Nanobody variants against a putative Bacillota peptidase

Target sequence: MGKFVLIGGVTPPLSLDIIDEEIIRLTDNKKPKVLYVPTAGGDDPDYCDFFRGIYEKRFGCDLDILYLVRENPTEYEIKEKIFSSDVIYVEGGDTQRLMDYFKKYKMDEILLKAYKNGIVLVGKSAGALCWGSYYFEDEEANDFKNYIDIECLKFLNFIICPHYNMEGYSEKMDAMINMHGGVGIGIENNCALEIINDKYRIIASNCDSNAYKVYQNGTKICLEIIIKDSNFRSMKELIQIPS

Starting nanobody (VHH): EVQLQASGGGLVQAGGSLRLSCAASGRTFNIYTMAWFRQAPGKEREFVTAIRWSSGKTSYTDSVKGRFTISRDNAKNTVYLEMNSLKPEDTAVYYCATKFFPGWDGVRSPNNYHYWGQGTQVTVSS

Predicted starting complex, target first:
Amino acid sequence: MGKFVLIGGVTPPLSLDIIDEEIIRLTDNKKPKVLYVPTAGGDDPDYCDFFRGIYEKRFGCDLDILYLVRENPTEYEIKEKIFSSDVIYVEGGDTQRLMDYFKKYKMDEILLKAYKNGIVLVGKSAGALCWGSYYFEDEEANDFKNYIDIECLKFLNFIICPHYNMEGYSEKMDAMINMHGGVGIGIENNCALEIINDKYRIIASNCDSNAYKVYQNGTKICLEIIIKDSNFRSMKELIQIPS
Amino acid sequence: EVQLQASGGGLVQAGGSLRLSCAASGRTFNIYTMAWFRQAPGKEREFVTAIRWSSGKTSYTDSVKGRFTISRDNAKNTVYLEMNSLKPEDTAVYYCATKFFPGWDGVRSPNNYHYWGQGTQVTVSS
Repeated sequence: MGKFVLIGGVTPPLSLDIIDEEIIRLTDNKKPKVLYVPTAGGDDPDYCDFFRGIYEKRFGCDLDILYLVRENPTEYEIKEKIFSSDVIYVEGGDTQRLMDYFKKYKMDEILLKAYKNGIVLVGKSAGALCWGSYYFEDEEANDFKNYIDIECLKFLNFIICPHYNMEGYSEKMDAMINMHGGVGIGIENNCALEIINDKYRIIASNCDSNAYKVYQNGTKICLEIIIKDSNFRSMKELIQIPS
Repeated sequence: EVQLQASGGGLVQAGGSLRLSCAASGRTFNIYTMAWFRQAPGKEREFVTAIRWSSGKTSYTDSVKGRFTISRDNAKNTVYLEMNSLKPEDTAVYYCATKFFPGWDGVRSPNNYHYWGQGTQVTVSS
């Protein structure tokens, strides 16, 4: 039984409380064990301190942290942390760093087993897109002109584009769909795609935040807002391309 | 809330040097990238340089490469801009800003920055 919560990002001073509460509810545990994975941010202590303030101190979760960048854990140590957890929360940051370290530590194999064991997989920003298929990262600060095509974990066979309310991201999604085909899901800040097995819904901590389906129909890129309500809907319908 | 305070501007002769500071206070957990922009009179605000907070990686607009250096002091939540070999064309109000999402994506676009400092005037006389 597999569960994802894919968060587009956050626009300060808004909170992610509604989304964080749903993540906790999905565990069916009054004190869930949450493993924070700050790899994309370089294991930055400020990221860790902030996350602890929310999940450990405010929500009362049992928080642990997996330091892939600043430490050199063994395969055994990594598996112990992951398989004892109810939630794996992957933080945003540098996409190439995240994927490089996940490759180094064979995290794709370990996380796939965690998914099959029913551990809730969560990601924000780069930590959300890493569960999908591909992502374009700017090679340099060239304002969406040149991209490096990064292969992600491919647990989900579609493109995930976070921060979708921000300037330039819809054009970036169009470029990814032109290259790879298939379906892309654009997720705005303060919005999340929740997946439970073969069903999904959109949840948001800000009522104005949305998610979008993007796909190529012939030579045109099509954009559709995804219905945001409390009902779960079929993943098959989400990821199919209309004929 | 993040507050940014830019300082260190002034009047300098061509060929001279200045050091700008941008101190961040408040909640700093959303700082992924710090950048300097500048605005000359009658012109649009333009990208100068940025530093990715956690990695320390930097980027510069072409006209300042080799003359300007951005750096950070994480203990003080402060970013510095060392400006050397200054030219009259560098005359502008310099602004620091934070980008609240990761990566180089949209780093040159002022619309992708949420928090801005007040600005500090740099004047380079010939």

The site on the peptidase consists mostly of loops, including target P12, G93–D94, E139–A141 and H163–G168, with helices contributing D46, Y47, F50, R97, Y169 and K172. The nanobody's CDR1 faces Y47 and F50, its CDR2 lies near D94, and its CDR3 covers most of the rest. Numbering is sequential along each chain and follows no antibody scheme. All structures and binding effects here are computed, and none has been measured.

Variant 1. S55F/G106S, in CDR2 and CDR3, is expected to be a much weaker binder than the starting design, which remains the current lead. Binder S55 only grazes target R97, and G106 sits just at the edge of target D138, D143 and F144. Added bulk or the loss of glycine's flexibility could be responsible, but the variant cannot be placed reliably enough to tell.

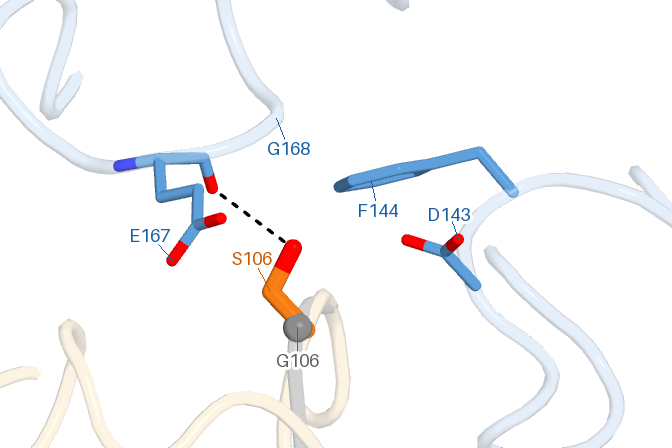
G106S near target D143, F144, E167 and G168, with the old side chain gray, the new one orange and target residues blue. In every panel, a dashed line is a polar contact in that particular model; only those that persist from model to model count as bonds in the text.

Variant 2. With T28R/S109D, in CDR1 and CDR3, the modelled interface deteriorates sharply. Binder T28 has little contact with target D46, while S109 hydrogen bonds to target E167. Aspartate at 109 would bring like charges together, a plausible cost, though the variant's pose is uncertain and neither change is tried alone.

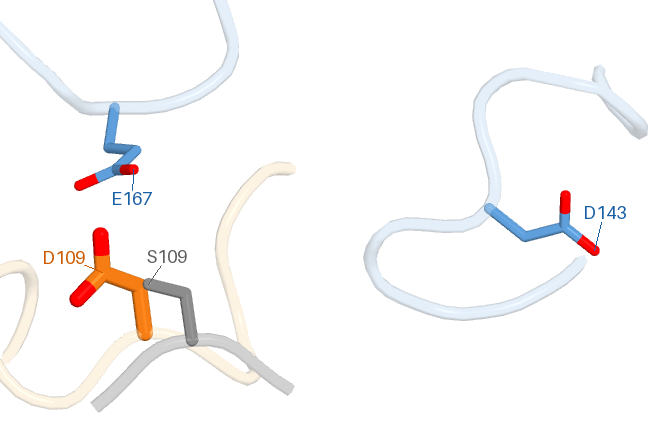
S109D beside target D143 and E167.

Variant 3. K57R, in CDR2, is expected to be a weaker binder. Binder K57 has no steady partner, whereas arginine forms a salt bridge with target E137. Elsewhere, some contacts appear, but binder D105 and R108 lose their packing against target F144 and D143. The new ion pair may not repay that rearrangement.

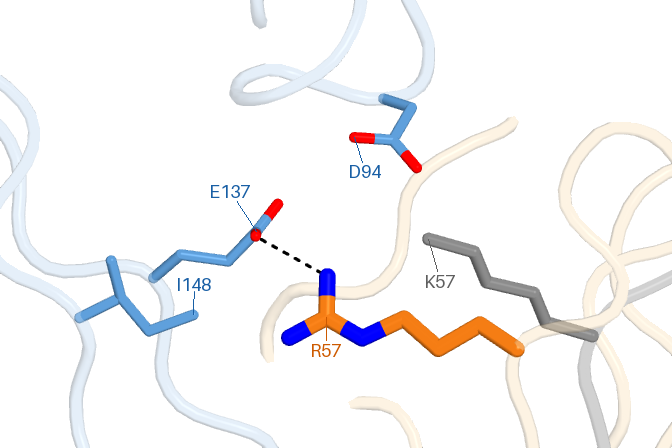
K57R with target D94, E137 and I148.

Variant 4. F29L/N112T, in CDR1 and CDR3, makes the modelled interface deteriorate severely. In the current lead, binder F29 rests against target F50, and N112 touches target M166 while hydrogen bonding to the backbone of E167. Both replacements could disturb these contacts, but no dependable pose emerges to show how.

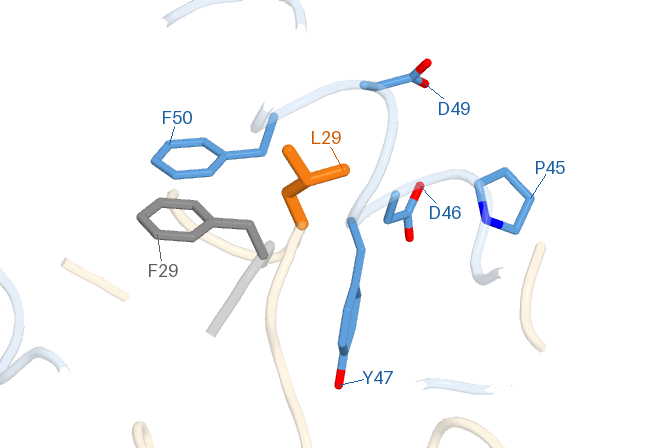
F29L, laid onto the earlier design's pose, with target P45, D46, Y47, D49 and F50.

Variant 5. F100E/F101L, both in CDR3, is expected to be a far weaker binder. Binder F100 covers target T11, P12 and M166, and F101 lies against target H163, M166 and Y169. Removing both rings while adding a charge may be too disruptive, although the variant's position on the target is unresolved.

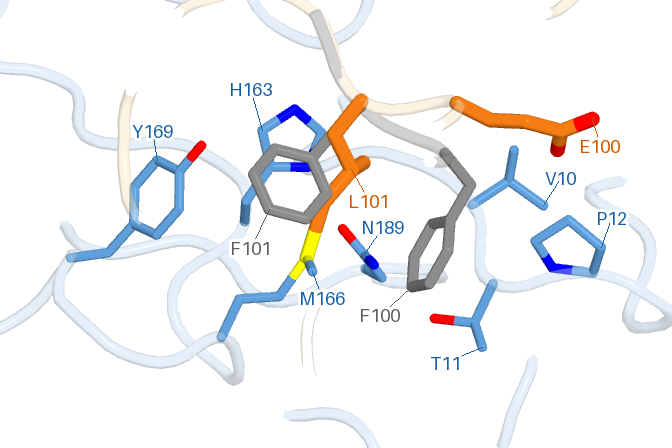
F100E and F101L with target V10, T11, P12, H163, M166, Y169 and N189.

Variant 6. With S54D, in CDR2, the modelled interface improves, and this variant becomes the current lead. Serine is only loosely associated with target G41, D44 and R97. Aspartate settles against G41 and forms a salt bridge with R97. That charge pairing is a likely source of the gain, though contacts also shift in CDR1 and CDR3.

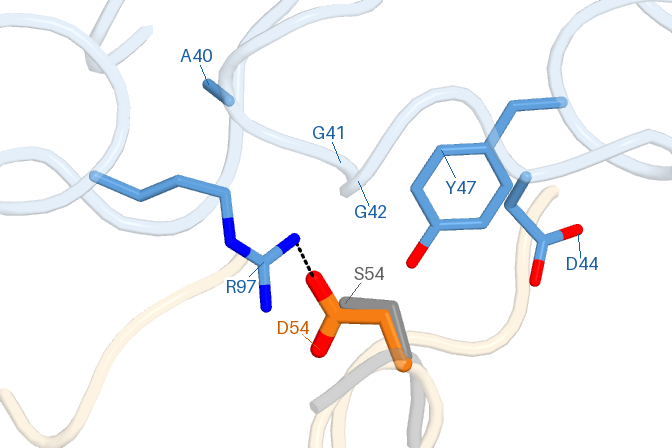
S54D among target A40, G41, G42, D44, Y47 and R97.

Variant 7. F101E/D105T, both in CDR3, is expected to be a stronger binder, and both changes are carried forward. Glutamate at 101 keeps the contacts with target H163 and M166, gives up Y169 and adds a hydrogen bond to N189. Binder D105 has a salt bridge with target K172 but sits close to the like charge of target D138. Threonine hydrogen bonds to both and fits against G168 and Y169. A small, neutral hydroxyl group seems to suit this spot between opposite charges, but the credit cannot be divided between the two changes.

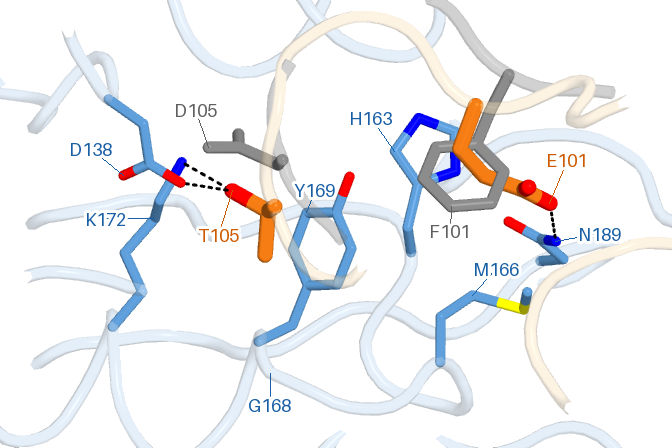
F101E and D105T with target D138, H163, M166, G168, Y169, K172 and N189.

Variant 8. For T105M/Y115F, both in CDR3, the modelled interface deteriorates greatly. Methionine reaches target F144 and keeps a backbone hydrogen bond to D138, but loses threonine's side-chain bonds to D138 and K172. Binder residue 115 touches target P12 with either ring, so the contacts cast more suspicion on position 105.

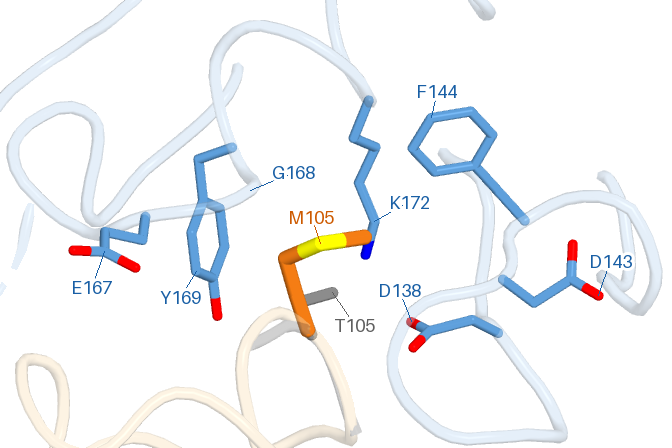
T105M with target D138, D143, F144, E167, G168, Y169 and K172.

Variant 9. P102L, in CDR3, leaves the modelled interface about as good as before and is not kept. Leucine retains proline's contact with target G93 and extends to D94, while binder R27 and Y32 lose touch with target F50 and G93, respectively. The gains and losses may cancel.

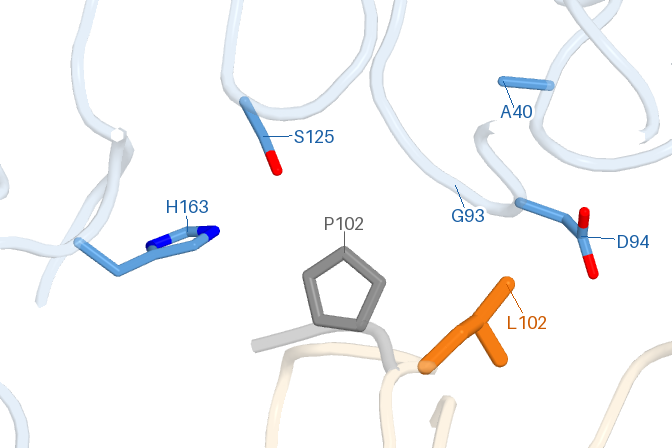
P102L near target A40, G93, D94, S125 and H163.

Variant 10. T105R/N111V, both in CDR3, is expected to be a much weaker binder. Arginine forms a salt bridge with target D138 but puts a positive charge beside target K172, in place of threonine's hydrogen bond. Valine at 111 still touches target E167 but cannot hydrogen bond to it as asparagine does. The charge conflict is a reasonable suspect, though it is not isolated.

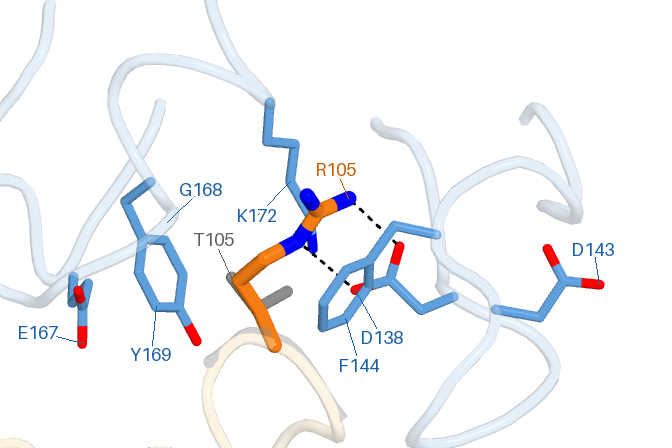
T105R with target D138, D143, F144, E167, G168, Y169 and K172.

Variant 11. Y32Q, in CDR1, is expected to be a stronger binder and takes over as the current lead. Tyrosine leans on target Y47 and G93, whereas glutamine makes a hydrogen bond to Y47. Binder V107 also loses contact with target A141. A well-placed amide appears to be worth more here than the ring's packing.

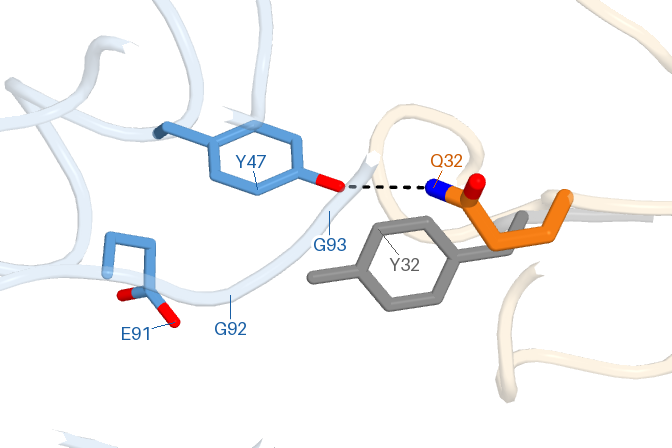
Y32Q beside target Y47, E91, G92 and G93.

Variant 12. With T105M alone, in CDR3, the modelled interface deteriorates sharply. Methionine adds packing against target F144 and K172 and a backbone hydrogen bond to D138, but loses threonine's hydrogen bond to K172. A long nonpolar chain probably suits this charged spot poorly, despite touching more of it. This change could by itself account for the result of variant 8.

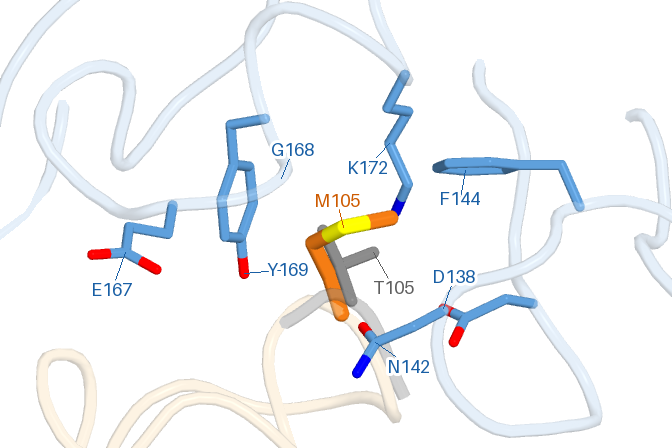
T105M with target D138, N142, F144, E167, G168, Y169 and K172.

Variant 13. E101G/N112L, both in CDR3, is expected to be a far weaker binder. Glycine removes the side chain lying against target H163 and M166, and leucine removes the amide from a residue that hydrogen bonds to the backbone of target E167. Either loss might loosen CDR3, but the variant has no trustworthy pose to confirm it.

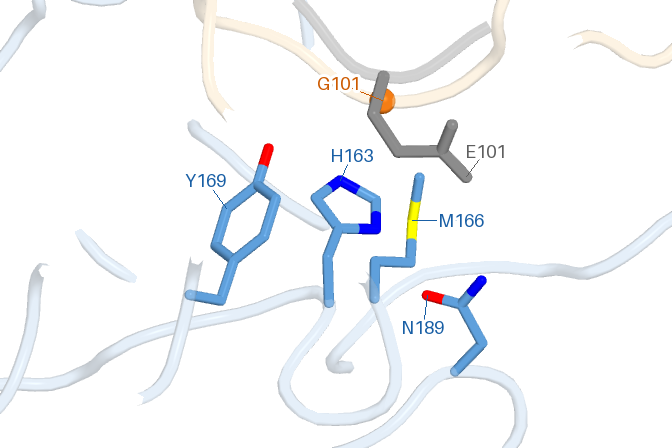
E101G with target H163, M166, Y169 and N189.

Variant 14. The modelled interface of F29N/W104K, changed in CDR1 and CDR3, deteriorates heavily. Asparagine at 29 keeps target D46 and F50 but loses Y47. Binder W104 spans target D138 through A141, whereas lysine retains only E139, including the backbone hydrogen bond, and forms no salt bridge despite the nearby acids. Lost aromatic surface at either position may explain the decline.

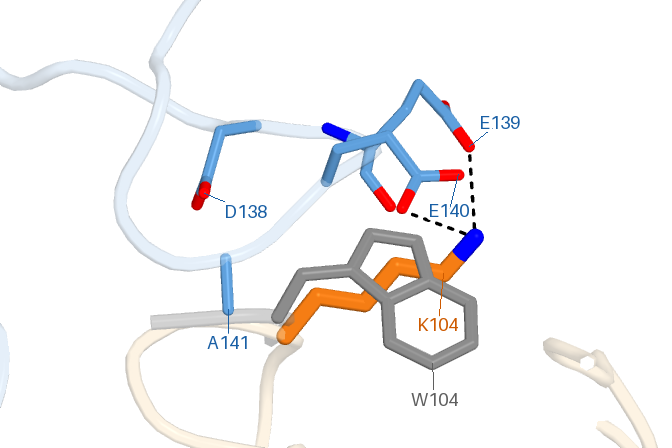
W104K along target D138, E139, E140 and A141.

Variant 15. F100R, in CDR3, is expected to be about as strong a binder as the current lead and is not adopted. Phenylalanine rests on target P12, while arginine merely brushes V10 and P12. The ring therefore seems dispensable in this background.

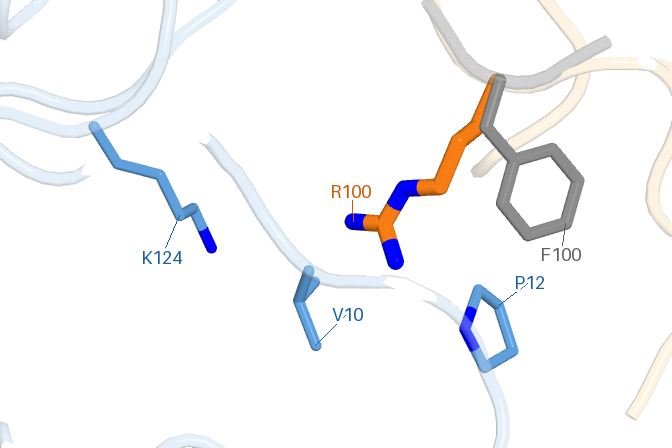
F100R near target V10, P12 and K124.

Variant 16. F29L/N112H, in CDR1 and CDR3, is expected to be a much weaker binder. Leucine at 29 loses target Y47. Histidine at 112 preserves the bond to the backbone of target E167 and adds contact with Y169, yet binder T105 loses its packing against target G168, as do S109 and N111 against E167. The larger side chain may displace its neighbors, but the two changes cannot be separated.

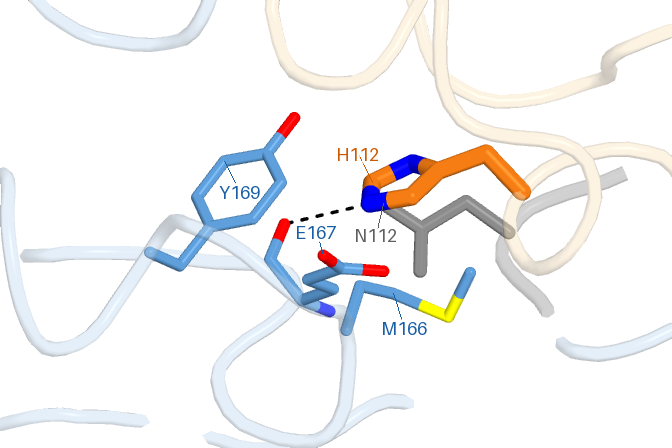
N112H beside target M166, E167 and Y169.

Variant 17. With N30W/N111L, in CDR1 and CDR3, the modelled interface improves, and both changes are kept. Binder N30 scarcely reaches target Y47, whereas tryptophan lies against Y47, F50 and E91. Leucine at 111 stays against target E167, although both it and binder S109 now lack their hydrogen bonds to that residue. The added aromatic packing is the more evident explanation, but neither change is tried alone.

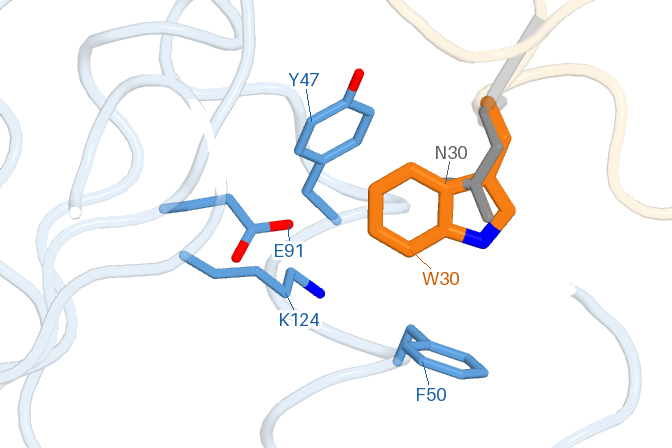
N30W with target Y47, F50, E91 and K124.

Variant 17 is the best design overall. It carries N30W/Y32Q/S54D/F101E/D105T/N111L, has a confidently modelled interface and is expected to be a much stronger binder than the starting nanobody.

Final sequence: EVQLQASGGGLVQAGGSLRLSCAASGRTFWIQTMAWFRQAPGKEREFVTAIRWDSGKTSYTDSVKGRFTISRDNAKNTVYLEMNSLKPEDTAVYYCATKFEPGWTGVRSPLNYHYWGQGTQVTVSS

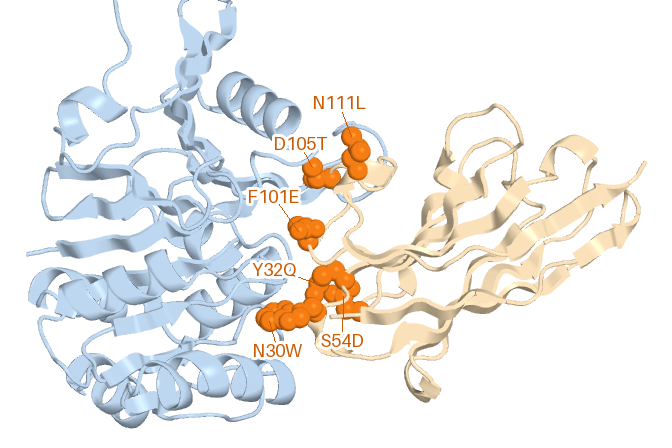
The final complex, with the target pale blue, the binder pale orange and side chains that differ from the start as orange spheres.

Against this target, the predictions favor aromatic side chains at binder 29 and 30 over the Y47/F50 helix, with glutamine at 32 hydrogen bonding to target Y47. They also favor aspartate over serine at binder 54, although the final model shows it near the like charge of target D94, without its earlier salt bridge to R97.

In CDR3, the favored arrangement has W104 spread over target D138–A141, E101 against target H163 and M166, and N112 bonded to the backbone of target E167. Binder 105 appears to need a small, neutral side chain that can hydrogen bond to target K172. Positions 100 and 102 each tolerate the single replacement tried there.

The clearest changes to avoid are methionine at 105 and arginine at 57, both of which add contacts yet weaken predicted binding. Arginine at 105, aspartate at 109, lysine at 104, glycine at 101 and the replacements tried for F29 and N112 also call for caution, though that evidence comes only from paired changes.